Student: The target is an RcnB family protein from Sphingomonas rhizophila.

Target sequence: MSRVFRETRRDMTVRDRWNSDWRNDRRYDWRRYRDYNRSLFYLGSYYDPFGYGYNRFQIGWSLWPSYYGQNYWINDPWQYRLPPAYGPYRWVRYWDDALLVNVYTGEVVDVLYSFFW

Starting nanobody sequence: QVQLQESGGGLVQAGGSLRLSCAASGRTSSLKVMGWFRKAPGKEREFVAAIPLRGDSTYYADSVKGRFAFSRDNAKNTVYLQMNSLKPEDTAVYYCVATKNPFSIGTSENQYDYWGQGTQVTVSS

The predicted pose of the binder on its target:
Amino acid sequence: MSRVFRETRRDMTVRDRWNSDWRNDRRYDWRRYRDYNRSLFYLGSYYDPFGYGYNRFQIGWSLWPSYYGQNYWINDPWQYRLPPAYGPYRWVRYWDDALLVNVYTGEVVDVLYSFFW
Amino acid sequence: QVQLQESGGGLVQAGGSLRLSCAASGRTSSLKVMGWFRKAPGKEREFVAAIPLRGDSTYYADSVKGRFAFSRDNAKNTVYLQMNSLKPEDTAVYYCVATKNPFSIGTSENQYDYWGQGTQVTVSS
């Protein structure tokens, strides 16, 4: 695991960071997909790891690790028509948002606000 | 307004230990994260460690991991930095810092609203 992450990081340093070009890919038209699959996007109660309420997390923030613990991971992004997260990145749930987080640094590199119900 | 008072600095031989304390006073109920920065001569201020005042996550700079232990006593509005296996490179003025923002680890100095006056730590060979 750590060796694979190190090699991925070195490659990503050369190419720089995640980008949002996936939003132009018709495979990942999650807004339309959600409109036809509303119950799938209802995840139920969210429990903040520190007991705080919602705050609009922004791209560029470095989160505390508690916010991207494995119990918050979206394990199958395709289920929601999100692109795969690879290397150091993981899609995580935060309230009704979907965040893409670098799990080595805690950096939020992409966000979908009000993605879930 | 929040005031931060550091204590516990001093002179110690390499390999030795010191415990820094930082007591917060004033409107402390708004504080969510406390931390330490340090400034060595000829260097920029450097992040050392941060602790959220809820939960049990603590974050350390790589240069101090395994040697420093950060803890809190919420009843006293005080945090402690136990510094072990000290090296001459640890010589610096250590600043206690605090912020009201609970969501982001503050590794940049501009993320902290409140700063103490600093306490000198000198590690001799």

Tutor: However plausible they seem, the structures and binding effects here are all computed predictions, not measurements.

Student: Numbering sequentially along each chain, could the binder mutations V33→I, G55→V, F103→G and I105→F strengthen predicted binding?

Tutor: The starting design has no reliable pose, so the old residues' contacts are unknown. But no, these mutations are predicted to reduce binding. The variant has no reliable pose either, leaving no contacts to explain the drop.

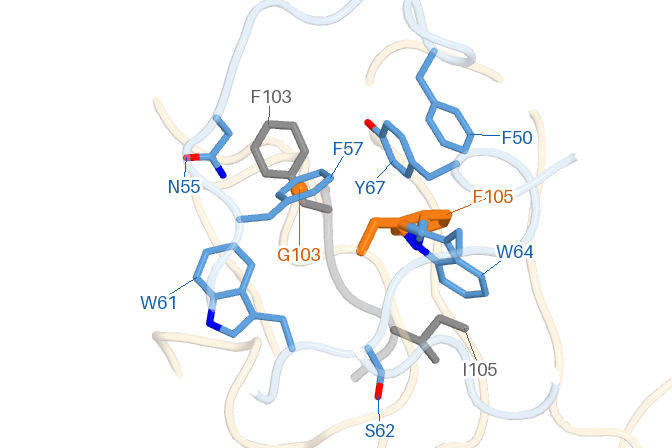
Binder mutations F103→G and I105→F, with old side chains gray and new ones orange, beside target residues including F57, W61 and W64 in blue. Dashes in these pictures mark polar contacts in a single prediction; the description keeps to bonds found in a majority of the models.

Student: Does combining V33→D, R54→I and S104→G hurt or help the starting binder?

Tutor: It is predicted to hurt. The binder becomes more negative and its CDR3 loop potentially floppier, but without a trustworthy pose neither change can be blamed.

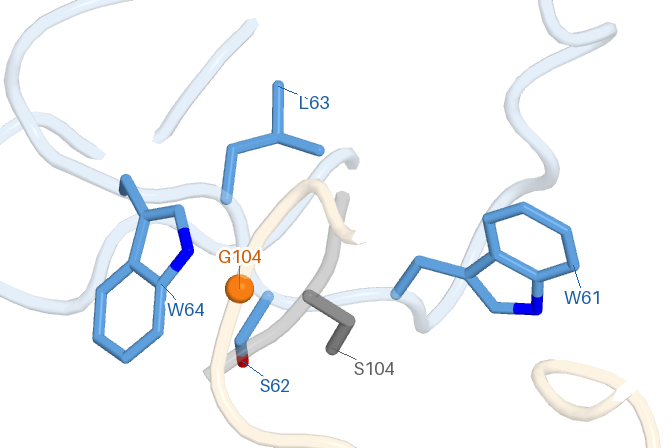
Binder mutation S104→G with target W61, S62, L63 and W64.

Student: If a variant with A50→I, Y59→N and F103→I were built, would it beat the running best?

Tutor: Probably not; it is expected to fall short of the starting design. It gives up two aromatic rings and enlarges a small side chain, but its placement remains uncertain, as does the cause.

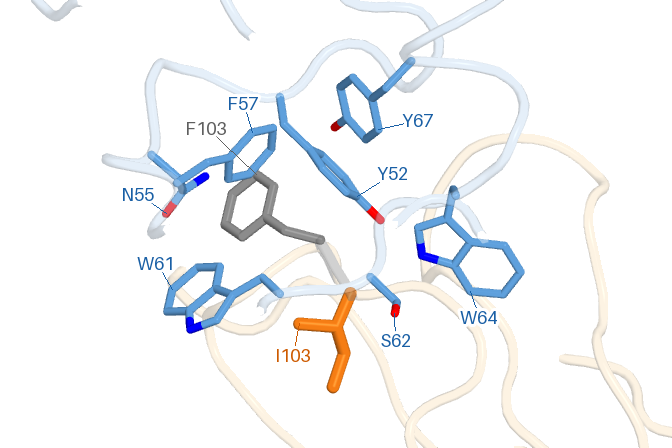
Binder mutation F103→I among target Y52, N55, F57, W61 and Y67.

Student: Good or bad for binding: S57→T, Y59→V and I105→T?

Tutor: Bad, by prediction, so the starting design stays. All three new side chains branch close to the backbone, but with no settled pose there is no telling whether that matters.

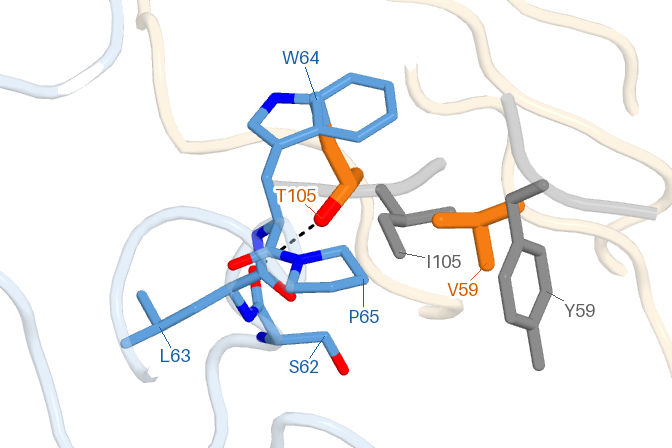
Binder mutations I105→T and Y59→V with target S62, L63, W64 and P65.

Student: Could V33→T, P52→N and T107→R, one in each CDR, boost predicted binding?

Tutor: Yes, they are predicted to boost it greatly, and this variant becomes the running best. A well-defined pose appears. Binder T33 grazes target W64, and binder N52 rests against target F50 and W64. Binder R107 lies against target S62 and T105, hydrogen bonding to the latter's backbone.

Arginine's reach may help anchor CDR3, while replacing proline may let CDR2 settle against the aromatic rings. The mutations arrive together, so none gets sole credit.

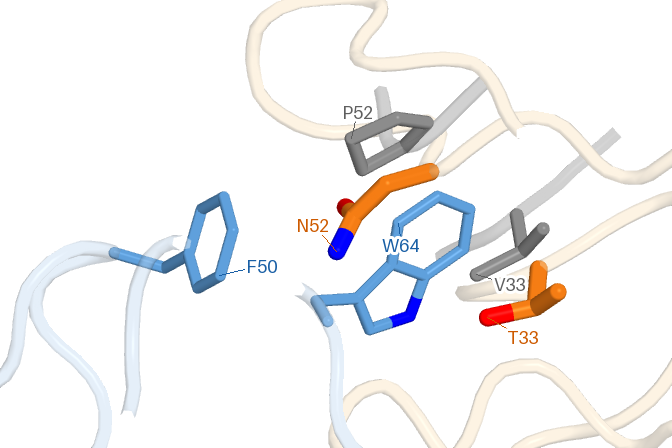
Binder mutations P52→N and V33→T with target F50 and W64.

Student: Say whether A50→G, N101→D, F103→W and S104→T together hurt or help.

Tutor: Binder A50 touches target W64, and binder N101 brushes target W61. Binder F103 nestles among target Y52, N55, F57, W61 and Y67, sharing a backbone hydrogen bond with W64. Binder S104 meets target W61 and hydrogen bonds to the backbone of S62.

The mutations are predicted to hurt badly, and the pose becomes unreliable. Tryptophan may be too bulky for the aromatic pocket that holds phenylalanine, though the other mutations could contribute.

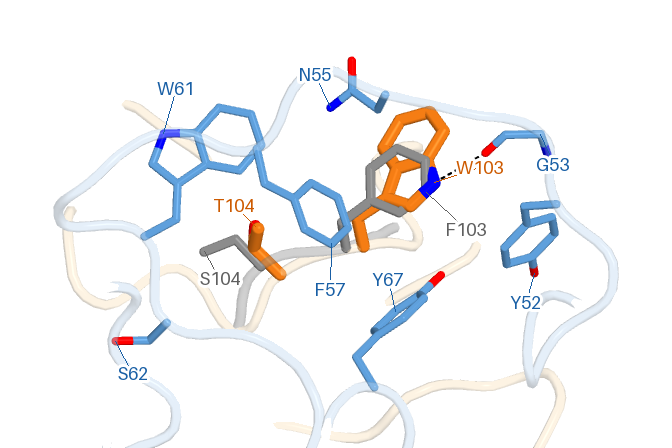
Binder mutations F103→W and S104→T among target Y52, F57, W61, S62 and Y67.

Student: Would a variant carrying L31→I, N101→R, I105→F and R107→S beat the running best?

Tutor: Binder L31 has no steady partner, N101 only skims target W61, and binder R107 holds target S62 and T105. Binder I105 lies against target L63 and W64, pairing backbones with S62.

The variant is expected to fall far short, and it has no dependable pose. Serine lacks arginine's reach, so losing the bond to target T105 is one possible cause.

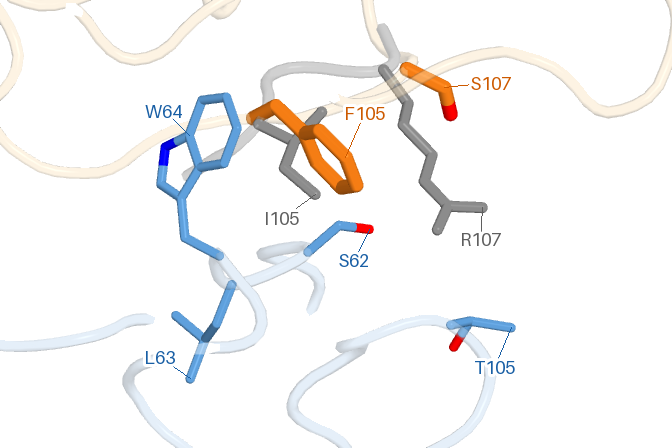
Binder mutations I105→F and R107→S, laid onto the earlier design's pose, with target S62, L63, W64 and T105.

Student: Binder S104 and I105 both touch the target's W61 to W64 stretch. Are S104→A, I105→F and S108→N good or bad for binding?

Tutor: Binder S108, for its part, has no lasting contact. The predicted effect is very bad, although the pose survives. Binder A104 touches target W61 and L63 but lacks the hydroxyl that bonds to S62. Binder F105 keeps the backbone pairing and lies against target S62 and W64. Binder T33 settles more fully onto target W64, while binder N108 finds no partner.

The lost hydrogen bond may cost something, but these contacts don't explain so large a drop.

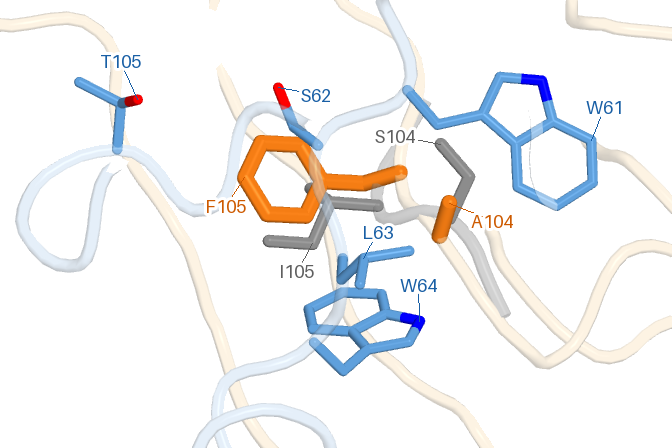
Binder mutations I105→F and S104→A with target W61, S62, L63 and W64.

Student: Could T33→A, R54→S and Y59→N improve predicted binding?

Tutor: Binder T33 and Y59 lightly touch target W64, with Y59 also brushing target Y104. Binder R54 lies along target F50 and Y52 and hydrogen bonds to the F50 backbone.

No, these mutations are expected to reduce binding sharply, and no clear pose remains. All three side chains shrink, which may strip support from the target's aromatic loop residues.

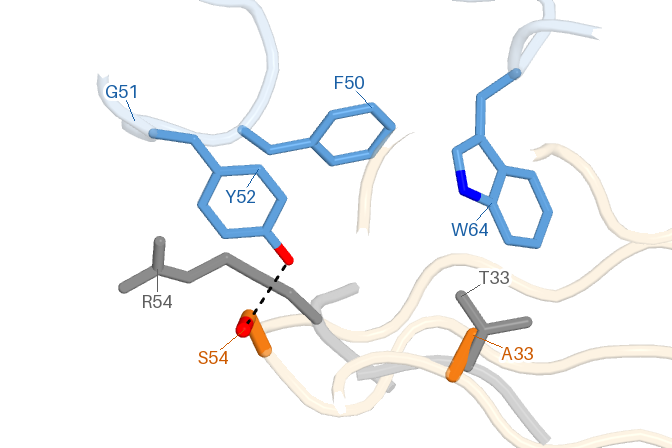
Binder mutations R54→S and T33→A with target F50, G51, Y52 and W64.

Student: Binder A50 meets target W64, binder R54 holds target F50 and Y52, and binder R107 reaches target S62 and T105. Do A50→V, R54→G and R107→K hurt or help?

Tutor: They are expected to hurt. Binder V50 still touches target W64, but binder K107 only grazes target S62 and T105. Binder G54 gives up target F50, although its backbone and binder N52 now hydrogen bond to target Y52. Those new bonds apparently don't make up for the two arginines' contacts.

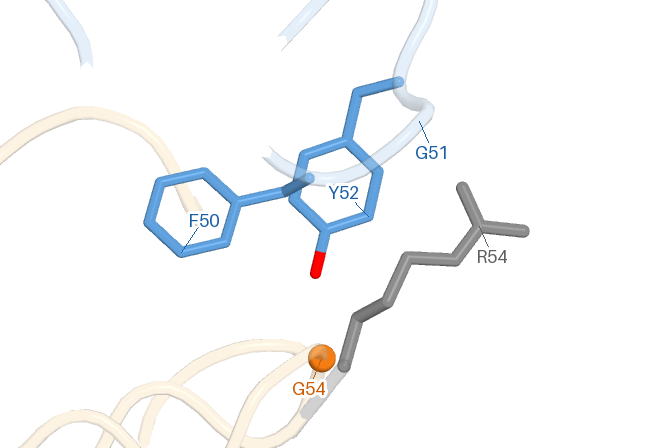
Binder mutation R54→G with target F50, G51 and Y52.

Student: Suppose L31→T, S104→A, I105→F and Q111→F were built. Would that variant beat the running best?

Tutor: Binder L31 has no steady contact, and Q111 just brushes target W61. Binder S104 touches target W61, binder I105 touches target L63 and W64, and both hydrogen bond to target S62.

It is predicted to win by a wide margin, so all four mutations carry forward into the running best. Binder F111 now rests on target W61, and binder A104 on target W61 and L63. Binder F105 covers target S62 and W64 with its backbone bond intact, and binder R107 gains a hydrogen bond to target S62. Binder T31 has no partner. Binder A50, N52 and R54 lose their packing against target W64, F50 and Y52, respectively.

S104→A and I105→F also appear in the much poorer S108→N variant, so the difference lies in Q111→F, L31→T or keeping S108. A new aromatic ring against target W61 is the most direct explanation, though no variant isolates it.

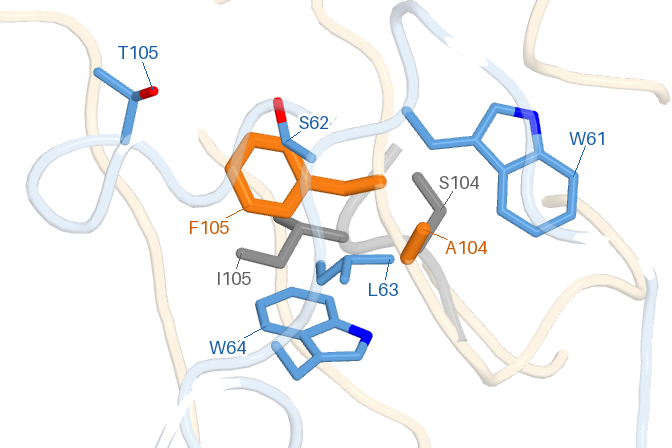
Binder mutations I105→F and S104→A beside target W61, S62, L63, W64 and T105.

Student: Good or bad for binding: S57→I, K100→R, F105→I and R107→V?

Tutor: Binder S57 and F105 touch target W64, binder F105 and R107 bond to target S62, and binder K100 has no stable partner.

Very bad, as modelled. Binder I57 reaches target F50 as well as W64, and binder I105 keeps the backbone bond while touching target L63 and W64. Binder A104 trades target L63 for a backbone hydrogen bond to W64. Neither R100 nor V107 of the binder holds the target. Losing the ring at 105 and the arginine at 107 plausibly outweighs the gains.

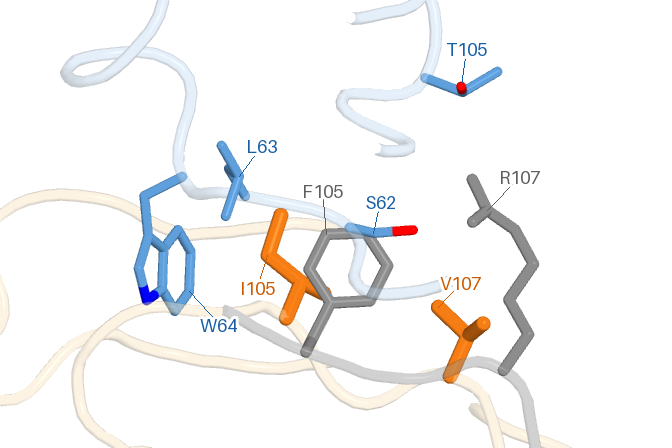
Binder mutations F105→I and R107→V with target S62, L63, W64 and T105.

Student: Binder N52 and F105 both touch target W64, and binder F103 fills the aromatic pocket. Could N52→P, F103→L and F105→N boost predicted binding?

Tutor: No, modelled binding falls steeply, and the pose is no longer credible. Leucine is hydrophobic but lacks a flat ring, and asparagine offers little nonpolar surface. Either could matter, as could restoring the starting design's proline.

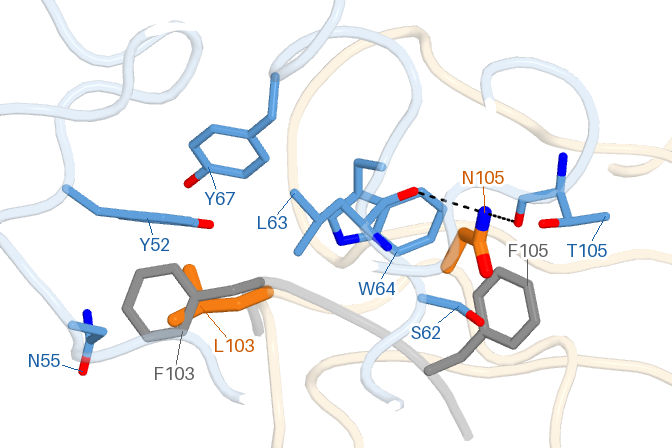
Binder mutations F103→L and F105→N among target Y52, N55, S62, W64 and Y67.

Student: Would N52→Y, T58→I, N101→P and A104→S hurt or help?

Tutor: Binder N52 leans on target W64, which binder T58 only skims. Binder N101 and A104 touch target W61, with A104 also reaching target L63.

The mutations are predicted to hurt greatly, leaving no reliable pose. Proline may distort CDR3, or tyrosine may crowd target W64. Serine at 104 seems a weaker suspect, since an earlier running best accommodates it.

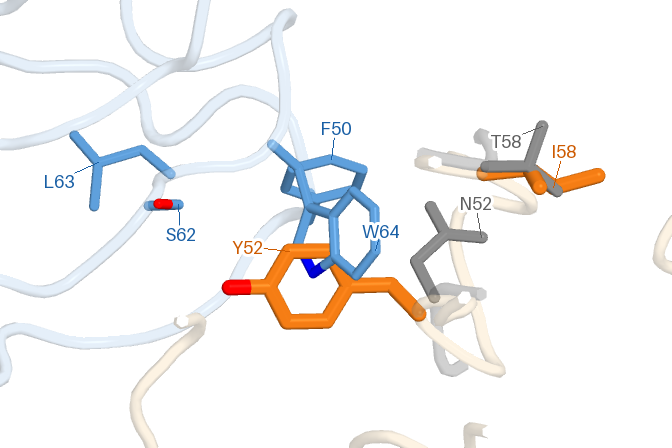
Binder mutations N52→Y and T58→I, laid onto the earlier design's pose, with target F50, S62, L63 and W64.

Student: Binder R54 grips target F50, binder S57 touches target W64, and binder N101 touches target W61. Would R54→Y, S57→A and N101→Q beat the running best?

Tutor: Probably not; the variant is predicted to fall far short. Binder Y54 moves to target Y52, and binder A57 touches target F50 and W64. Binder Q101 keeps target W61 and hydrogen bonds to target N55. Binder N52 and D56 also bond to target Y52, and binder A50 regains target W64.

However, the arginine's bond to target F50 disappears, binder F103 loses target F57, and binder P102 loses both its packing against target Y52 and its backbone bond to W64. This suggests that extra polar contacts don't compensate for a less well seated CDR3.

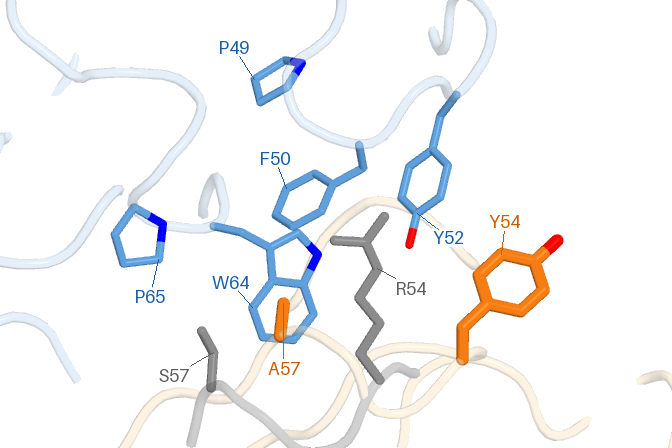
Binder mutations S57→A and R54→Y with target F50, Y52 and W64.

Student: Good or bad for binding: I51→M, N101→D, F103→L and A104→T?

Tutor: Binder I51 grazes target W64, while binder N101 and A104 touch target W61 on either side of the pocket-filling F103.

The predicted effect is very bad, with no convincing pose. Leucine may fit the pocket poorly, threonine may crowd the target's strand, or aspartate's charge may be unwelcome beside tryptophan. These possibilities cannot be separated.

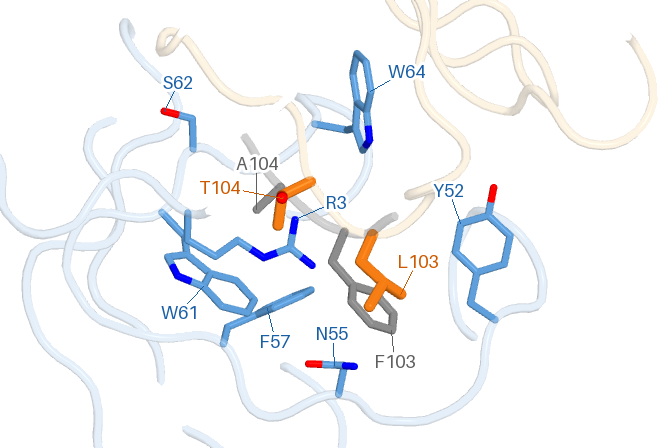
Binder mutations F103→L and A104→T among target Y52, N55, F57, W61 and W64.

Student: Which design is best overall?

Tutor: The one combining V33→T, P52→N and T107→R with L31→T, S104→A, I105→F and Q111→F. It has a confidently modelled interface and is predicted to bind far better than the start.

Final sequence: QVQLQESGGGLVQAGGSLRLSCAASGRTSSTKTMGWFRKAPGKEREFVAAINLRGDSTYYADSVKGRFAFSRDNAKNTVYLQMNSLKPEDTAVYYCVATKNPFAFGRSENFYDYWGQGTQVTVSS

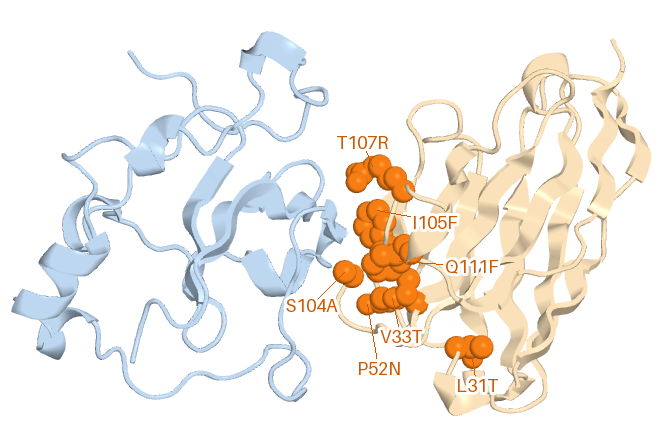
The whole final complex, with the target pale blue, the binder pale orange and side chains that differ from the start as orange spheres.

Student: What does this target want from a binder?

Tutor: The predictions favor a CDR3 that pairs its backbone with target S62 and W64 and covers the surrounding aromatic surface. On the binder, that means phenylalanine at 103 for the pocket, proline at 102 beside it, and a small residue at 104. Binder phenylalanines at 105 and 111 cover target W64 and W61, though the one at 105 is no guarantee alone. Binder N101 also supports target W61.

Around that core, the predictions favor binder arginines at 54 and 107, long enough to hydrogen bond to target F50 and S62, and compact polar binder residues at 33, 52 and 57 against target W64. They disfavor variants that replace binder F103 or N101, remove either arginine, or put proline or tyrosine at 52. Because every variant changes several residues, each single-position preference remains an inference.